The target is an Hpt domain-containing protein from Gillisia hiemivivida.

Target sequence: MIFLENILFHHLKKKEIETAPIATNSLHFDKQELMDKLEGDEEAYAELMEMVKANLIDIQNKLDLAIEAEEIEDVRKVAHALKGSSLNCCFYVLKDLSLSLEHIDTHDKSVLLSRNNDIKKEIQIVLELI

Starting binder: QLSRRIVSISYEADGKERTLTRARARIRRRKDGDLVLILFYLYEDDDDDDDDFDYFQLGRIDITSGGKATLTFLEDEKESYDVDVDLEELLQ

Co-folded model of the target and the binder:
Amino acid sequence: MIFLENILFHHLKKKEIETAPIATNSLHFDKQELMDKLEGDEEAYAELMEMVKANLIDIQNKLDLAIEAEEIEDVRKVAHALKGSSLNCCFYVLKDLSLSLEHIDTHDKSVLLSRNNDIKKEIQIVLELI
Amino acid sequence: QLSRRIVSISYEADGKERTLTRARARIRRRKDGDLVLILFYLYEDDDDDDDDFDYFQLGRIDITSGGKATLTFLEDEKESYDVDVDLEELLQ
């Protein structure tokens, strides 16, 4: 029997993610940190990266659709999902971009499209690194 | 080292049973004889009938020689949860 309270209620340390000026490097992918989490298992890494590629492409498609529909709450939900995947996989630039989009207050479509373009460029960088 | 697809892991959250159905696990034995499963699964973070916005979750199950299995989510390792694992199914 599992109680998964930590993942259902944003059990990430909210303040260190949302409000603190976190002095994170604009690190595209901390592979060593991820490998440490995987206890050095290269085959687990290869399987994980196949799943991550599909997830990032799916997220990118869903973000496009949410912005086209001008549904700001869907944009925020997709950004939240991108932040979750980024934190789990140590994609720190992508995490910063997704966090910024998650907290966006504007409905200005040109701003949303600009942020989407930044995210697409970063996803491409990550895909080349993994 | 064994690669297994775990079809489901059931757990209780908010008084409700939940099932993770898309997990993958990799099994290895540590030098002290314990088994470790590294889990990869997509977490569904929307409870409405809206489209799912899946994100990736990493977990680890540690299984001692006495058979106790403990799940830890690698995003935040502060808490662990007892789980039941069918070793015969995993090791087939």

Every structure and outcome here reflects how a prediction model sees the interface, and none comes from an experiment.

The first step is F56Y, in the binder's fourth strand, and the modelled interface deteriorates. F56 lies against target L48 and M51 while its backbone hydrogen-bonds to target S85 and N88. With tyrosine the binder shifts, trading L48 for target N55 and losing the bond to S85. The added hydroxyl probably fits poorly in this largely nonpolar spot. The starting design remains the parent.

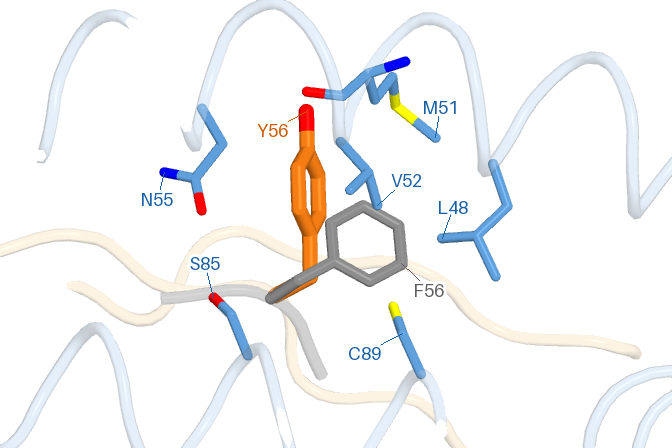
F56Y, with the old side chain in gray, the new one in orange and target residues including L48, M51 and N55 in blue. Only one of the repeated predictions is pictured each time, with dashes for its possible hydrogen bonds; only those that persist from model to model count as bonds in the text.

At the same position, F56I gives a far better predicted binder. Isoleucine keeps both backbone bonds and the contact with target M51, and in place of L48 it reaches target V52, N55, S85 and C89. A compact, branched side chain seems to fit here better than either ring, and isoleucine also suits a strand. This becomes the parent.

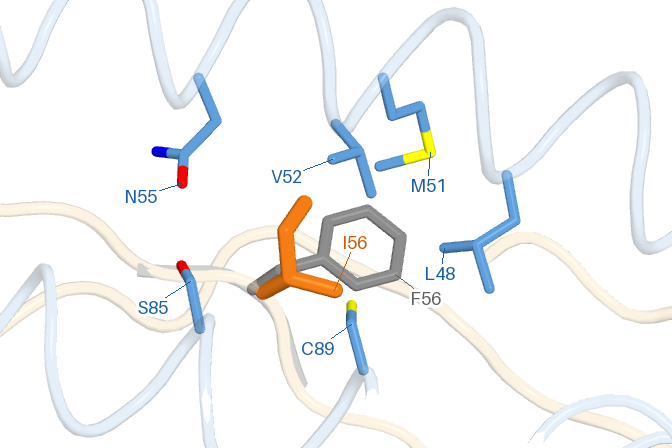
F56I among target L48, M51, V52, N55, S85 and C89.

Next, R28K in the second strand is strongly disfavored by the calculation. R28 rests against target E39, whereas the lysine variant cannot be placed on the target with confidence. Since the charge is unchanged, arginine's reach or its flat, hydrogen-bonding tip may be what matters. The parent keeps R28.

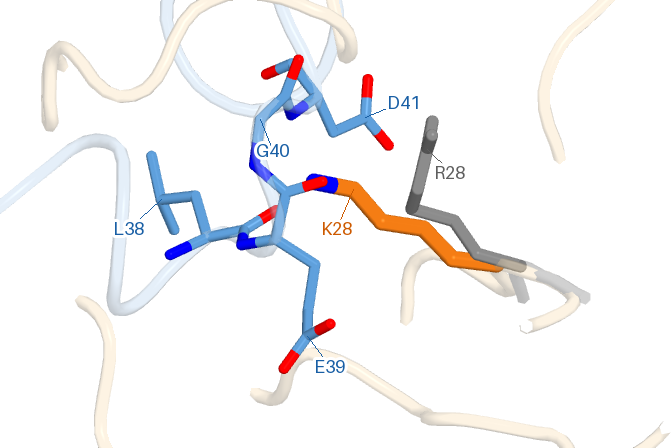
R28K superimposed on the parent's pose, near target L38, E39 and D41.

Combining R26Q in the second strand with the loop mutations D51E and D54E makes a much poorer predicted binder. R26 forms salt bridges with target D41 and E43 and touches A44, while glutamine finds no lasting partner. Binder position 51 has no stable contact either way, and position 54 goes from a backbone bond with target N55 to a glancing touch. The binder shifts, also losing contacts at target E39, E47 and V78. The blame cannot be assigned to one mutation, and all three are dropped.

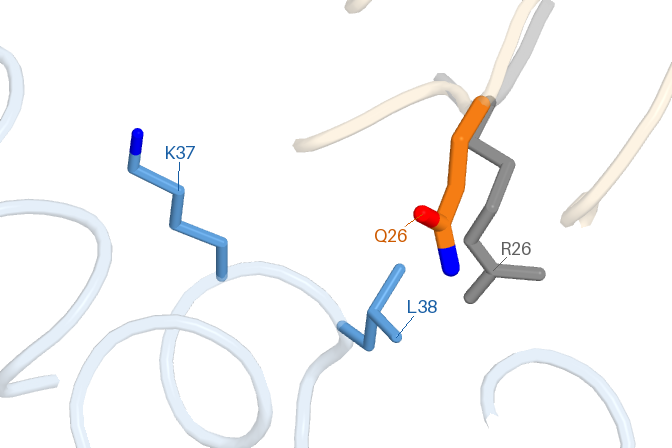
R26Q near target K37 and L38, with the parent superimposed on the new pose.

With R26Q, R28E and E75Q together, the modelled interface deteriorates sharply. The parent uses R26 at target D41 and E43, R28 at target E39, and loop residue E75 at target L87, but the variant has no reliable placement. Removing two arginines and adding a negative charge beside an acidic patch plausibly causes repulsion, though the individual effects are not separated. The parent stays.

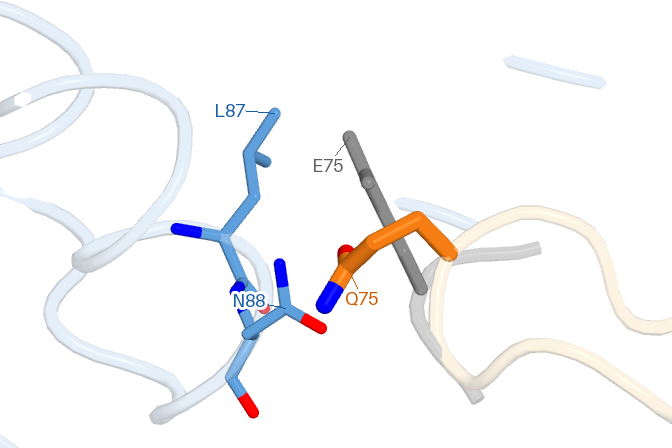
E75Q beside target L87 and N88, with the variant overlaid on the parent's pose.

Pairing R26F with the third-strand mutation F40I is favored by the calculation. F26 gives up the arginine's salt bridges and lies across target E43, A44 and E47. I40 retains target A44, L48 and M51 but no longer reaches E47. Nearby, binder R28 gains a hydrogen bond to the backbone of target E39, and binder L42 and I56 pick up target M51 and L48, respectively. The ring may cover the alanine and the glutamates' carbon stems while the smaller I40 makes room. Neither mutation is tested alone, but the pair shows that salt bridges at 26 can be spared. Both are carried forward.

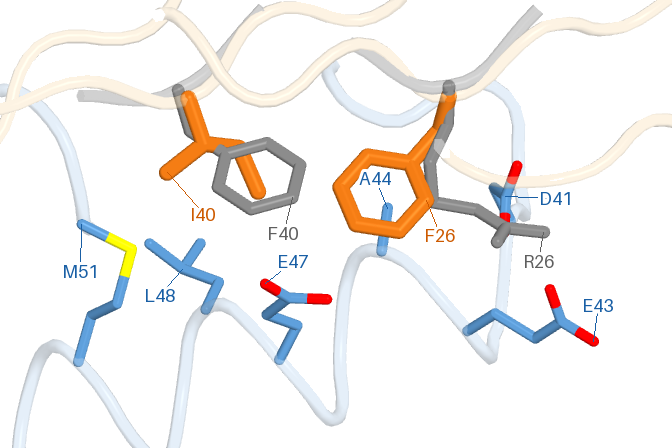
R26F and F40I facing target D41, E43, A44, E47, L48 and M51.

The loop mutation D45A leaves the prediction essentially unchanged. Neither side chain holds a contact with the target, which probably explains the indifference, although contacts elsewhere with target E39, M51 and N88 drop away. It is not kept.

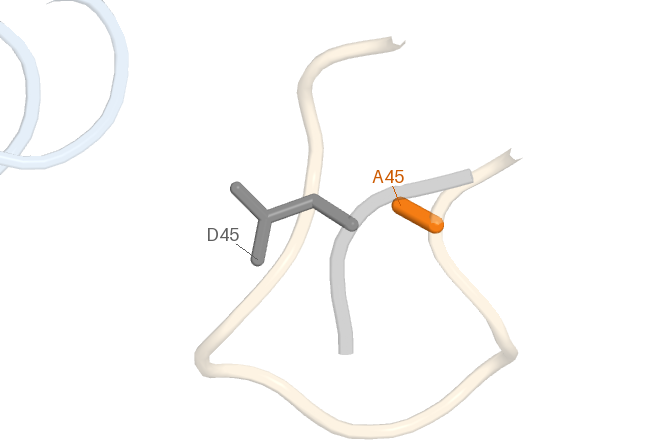
D45A, with the parent overlaid on the new pose and no target residue close enough to show.

The next step combines L2S near the N terminus, Q57L in the fourth strand and E75A in a loop, and the modelled interface improves. L2 has no regular partner, whereas serine hydrogen-bonds to target D41. A75 keeps the contact with target L87 and adds N88, which L57 now only grazes where Q57 sat against it. The contacts of binder L42 with target M51 and binder I56 with target L48 disappear. The new hydrogen bond or a closer approach by the small alanine could account for the gain, but the credit belongs to the set. All three enter the parent.

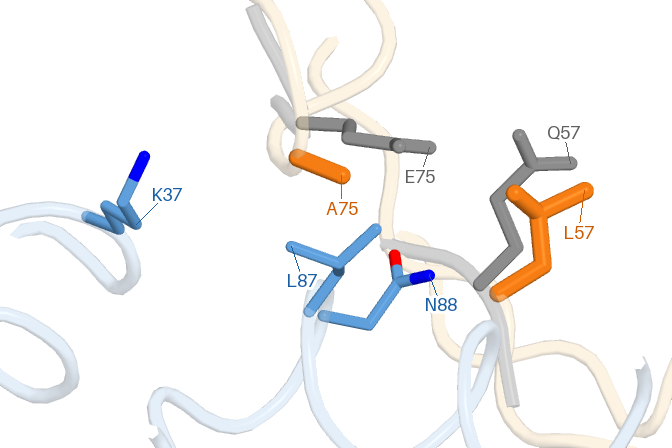
E75A and Q57L with target K37, L87 and N88.

S8D in the first strand plus F53D in a loop comes out about level with the parent. Position 8 does not engage the target in either form. F53 lies against target K62, D74, K77 and V78, while aspartate only brushes K62, K77 and A81. The ring's packing apparently contributes less than its extent suggests. Neither mutation is adopted.

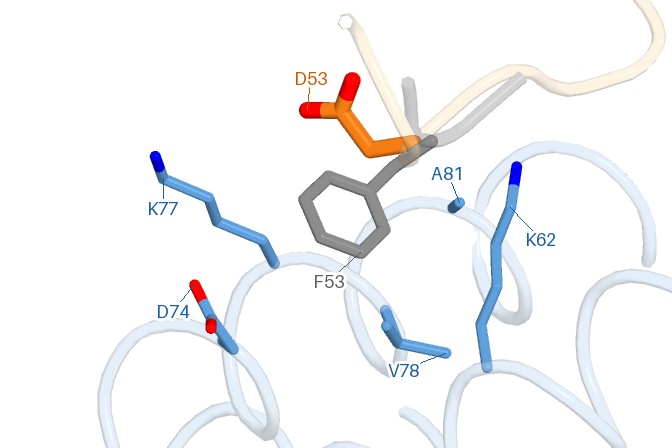
F53D near target K62, D74, K77, V78 and A81.

Taken alone, S8D is neither favored nor disfavored. This fits a position where neither serine nor aspartate makes a sustained target contact, and the parent keeps S8.

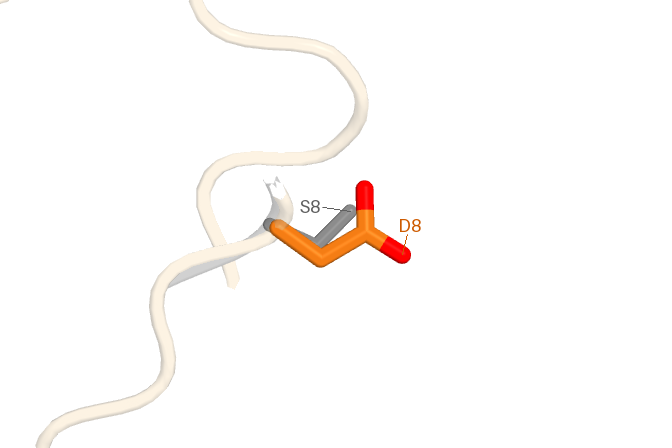
S8D, with no target residue near enough to be drawn.

F53D by itself also gives a comparable predicted binder. Here the aspartate forms a salt bridge with target K62 and still touches V78, while binder V36 loses target E39. The charge pair might offset the lost ring, but the outcome is the same alongside S8D, where no bridge forms, so simple tolerance is the safer reading. F53 stays.

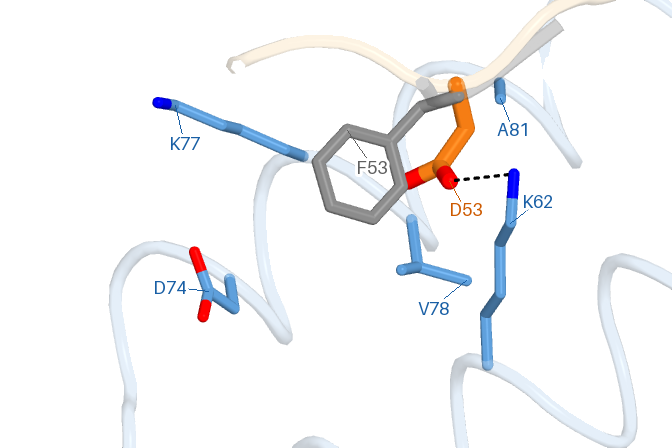
F53D as a single mutation, beside target K62, K77 and V78.

Three loop mutations, F53D, D54Y and V83A, together make little difference to the calculation. D53 again only skims the surface the ring covers. Y54 preserves the bond to target N55, which uses the binder's backbone and so need not depend on aspartate, and position 83 remains out of steady contact. Binder D62 comes near the like-charged target E39 and binder V36 loses its contact there, without an evident net cost. The parent is unchanged.

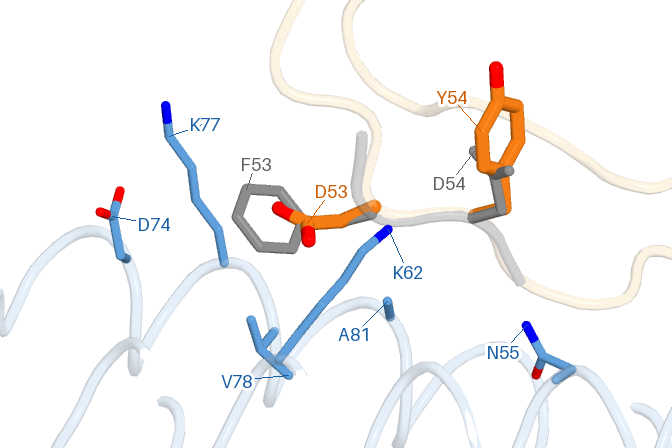
F53D and D54Y with target residues including N55, K62, K77 and V78.

When F53D is joined by E12T in the first strand, the modelled interface again holds level. Position 12 has no consistent target partner before or after. D53 pairs with target K62 and touches K77 and V78, and the contact between binder V36 and target E39 is lost. Position 53 evidently accepts either a ring or an acid, and neither mutation is carried forward.

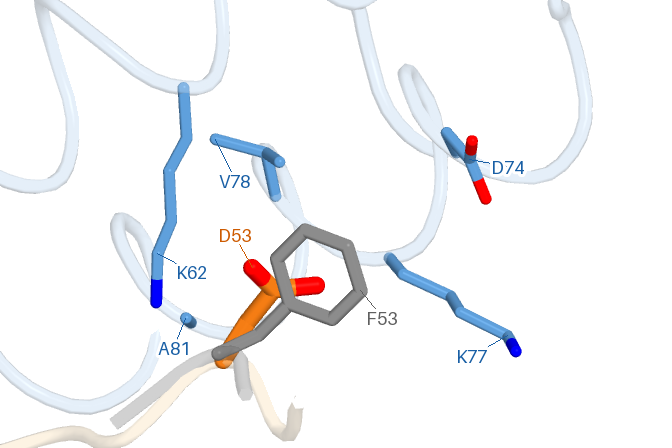
F53D in the variant that also carries E12T, near target K62, D74, K77 and V78.

The reversion S2L, made with L58K and R60K in the fourth strand, yields a far poorer predicted binder. L58 sits against target L48 and N88 and bonds to N88 through its backbone. Lysine loses all of this and instead meets target K37 and E39, forming a salt bridge with the latter as the binder shifts. Position 2 loses its bond to target D41, position 60 loses a faint touch on E39, and binder D52 loses its backbone bond to target K62. Some new packing by binder L42 and I56 does not compensate. A charge in place of the nonpolar L58 is the likeliest cause, though it is not isolated. The set is discarded.

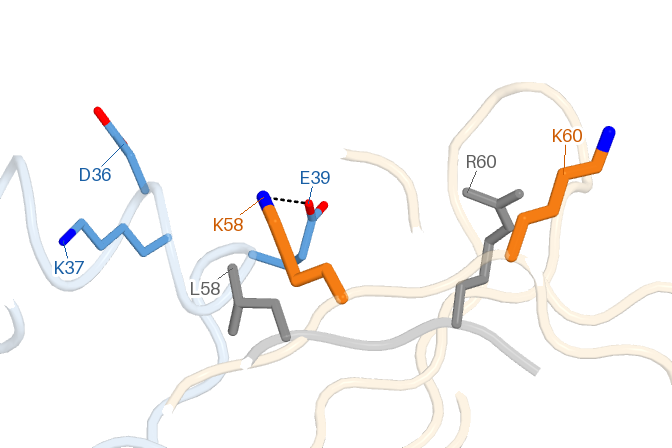
L58K and R60K near target D36, K37 and E39, with the parent superimposed on the new pose.

V36R, in the third strand, is about even with the parent in the calculation. Arginine keeps valine's contact with target E39 and adds a salt bridge, while binder S2 loses its bond to target D41. These may cancel, or E39 may already be well served by binder R28 and R30. V36 is retained.

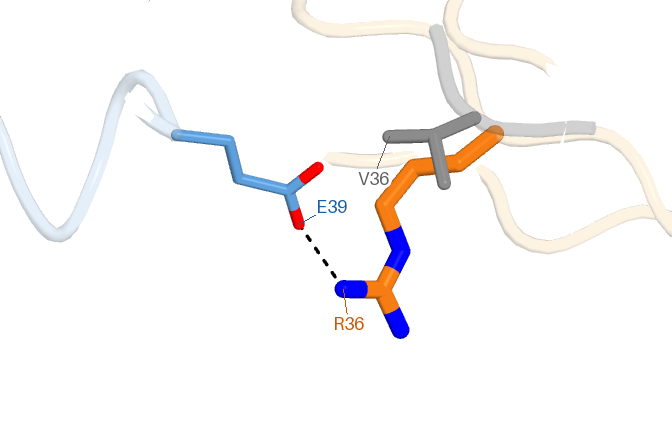
V36R next to target E39.

With the loop mutation D54T, the modelled interface is much the same. Threonine keeps the backbone bond to target N55, as tyrosine does, suggesting again that the main chain does the work here. Binder V36 slips off target E39, and the mutation is not kept.

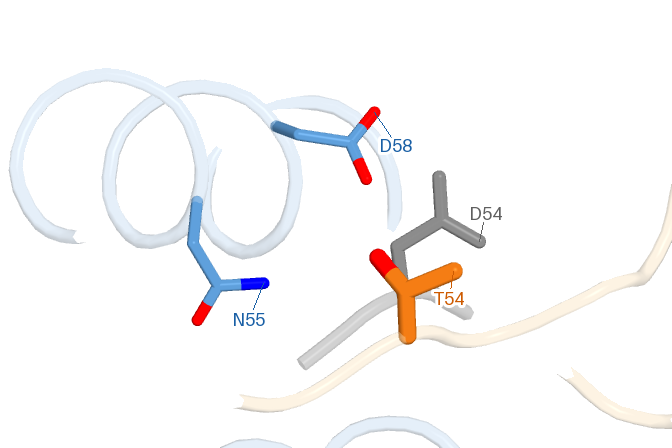
D54T beside target N55 and D58.

The best design overall carries L2S, R26F, F40I, F56I, Q57L and E75A. It is a far better predicted binder than the start, with a confidently modelled interface.

Final sequence: QSSRRIVSISYEADGKERTLTRARAFIRRRKDGDLVLILIYLYEDDDDDDDDFDYILLGRIDITSGGKATLTFLADEKESYDVDVDLEELLQ

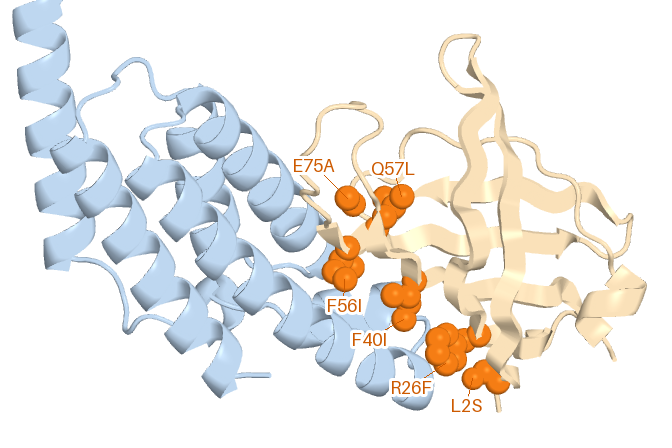
The whole final complex, with the target in pale blue, the binder in pale orange and side chains that differ from the start as orange spheres.

For this target, the predictions favor a binder strand that hydrogen-bonds through its backbone to target S85 and N88 and presents aliphatic side chains to the patch around target L48, M51 and V52. The clearest preference is at binder position 56, where isoleucine far outdoes phenylalanine and tyrosine is poorer than either. Leucine at 58 appears to belong to the same anchor. Binder F26 and I40 are favored as a pair, extending the nonpolar cover over target A44, and S2, L57 and A75 are favored as a group, with the small side chains meeting target D41, L87 and N88.

At target E39, the predictions favor keeping arginine at binder position 28, where even lysine is strongly disfavored, while another arginine at 36 brings no net gain. Binder positions 8, 12, 45, 53, 54 and 83 tolerate the mutations tried. The changes to avoid are a ring at 56 and loss of R28 and, on the weaker evidence of combined mutations, glutamine at 26 and lysine at 58.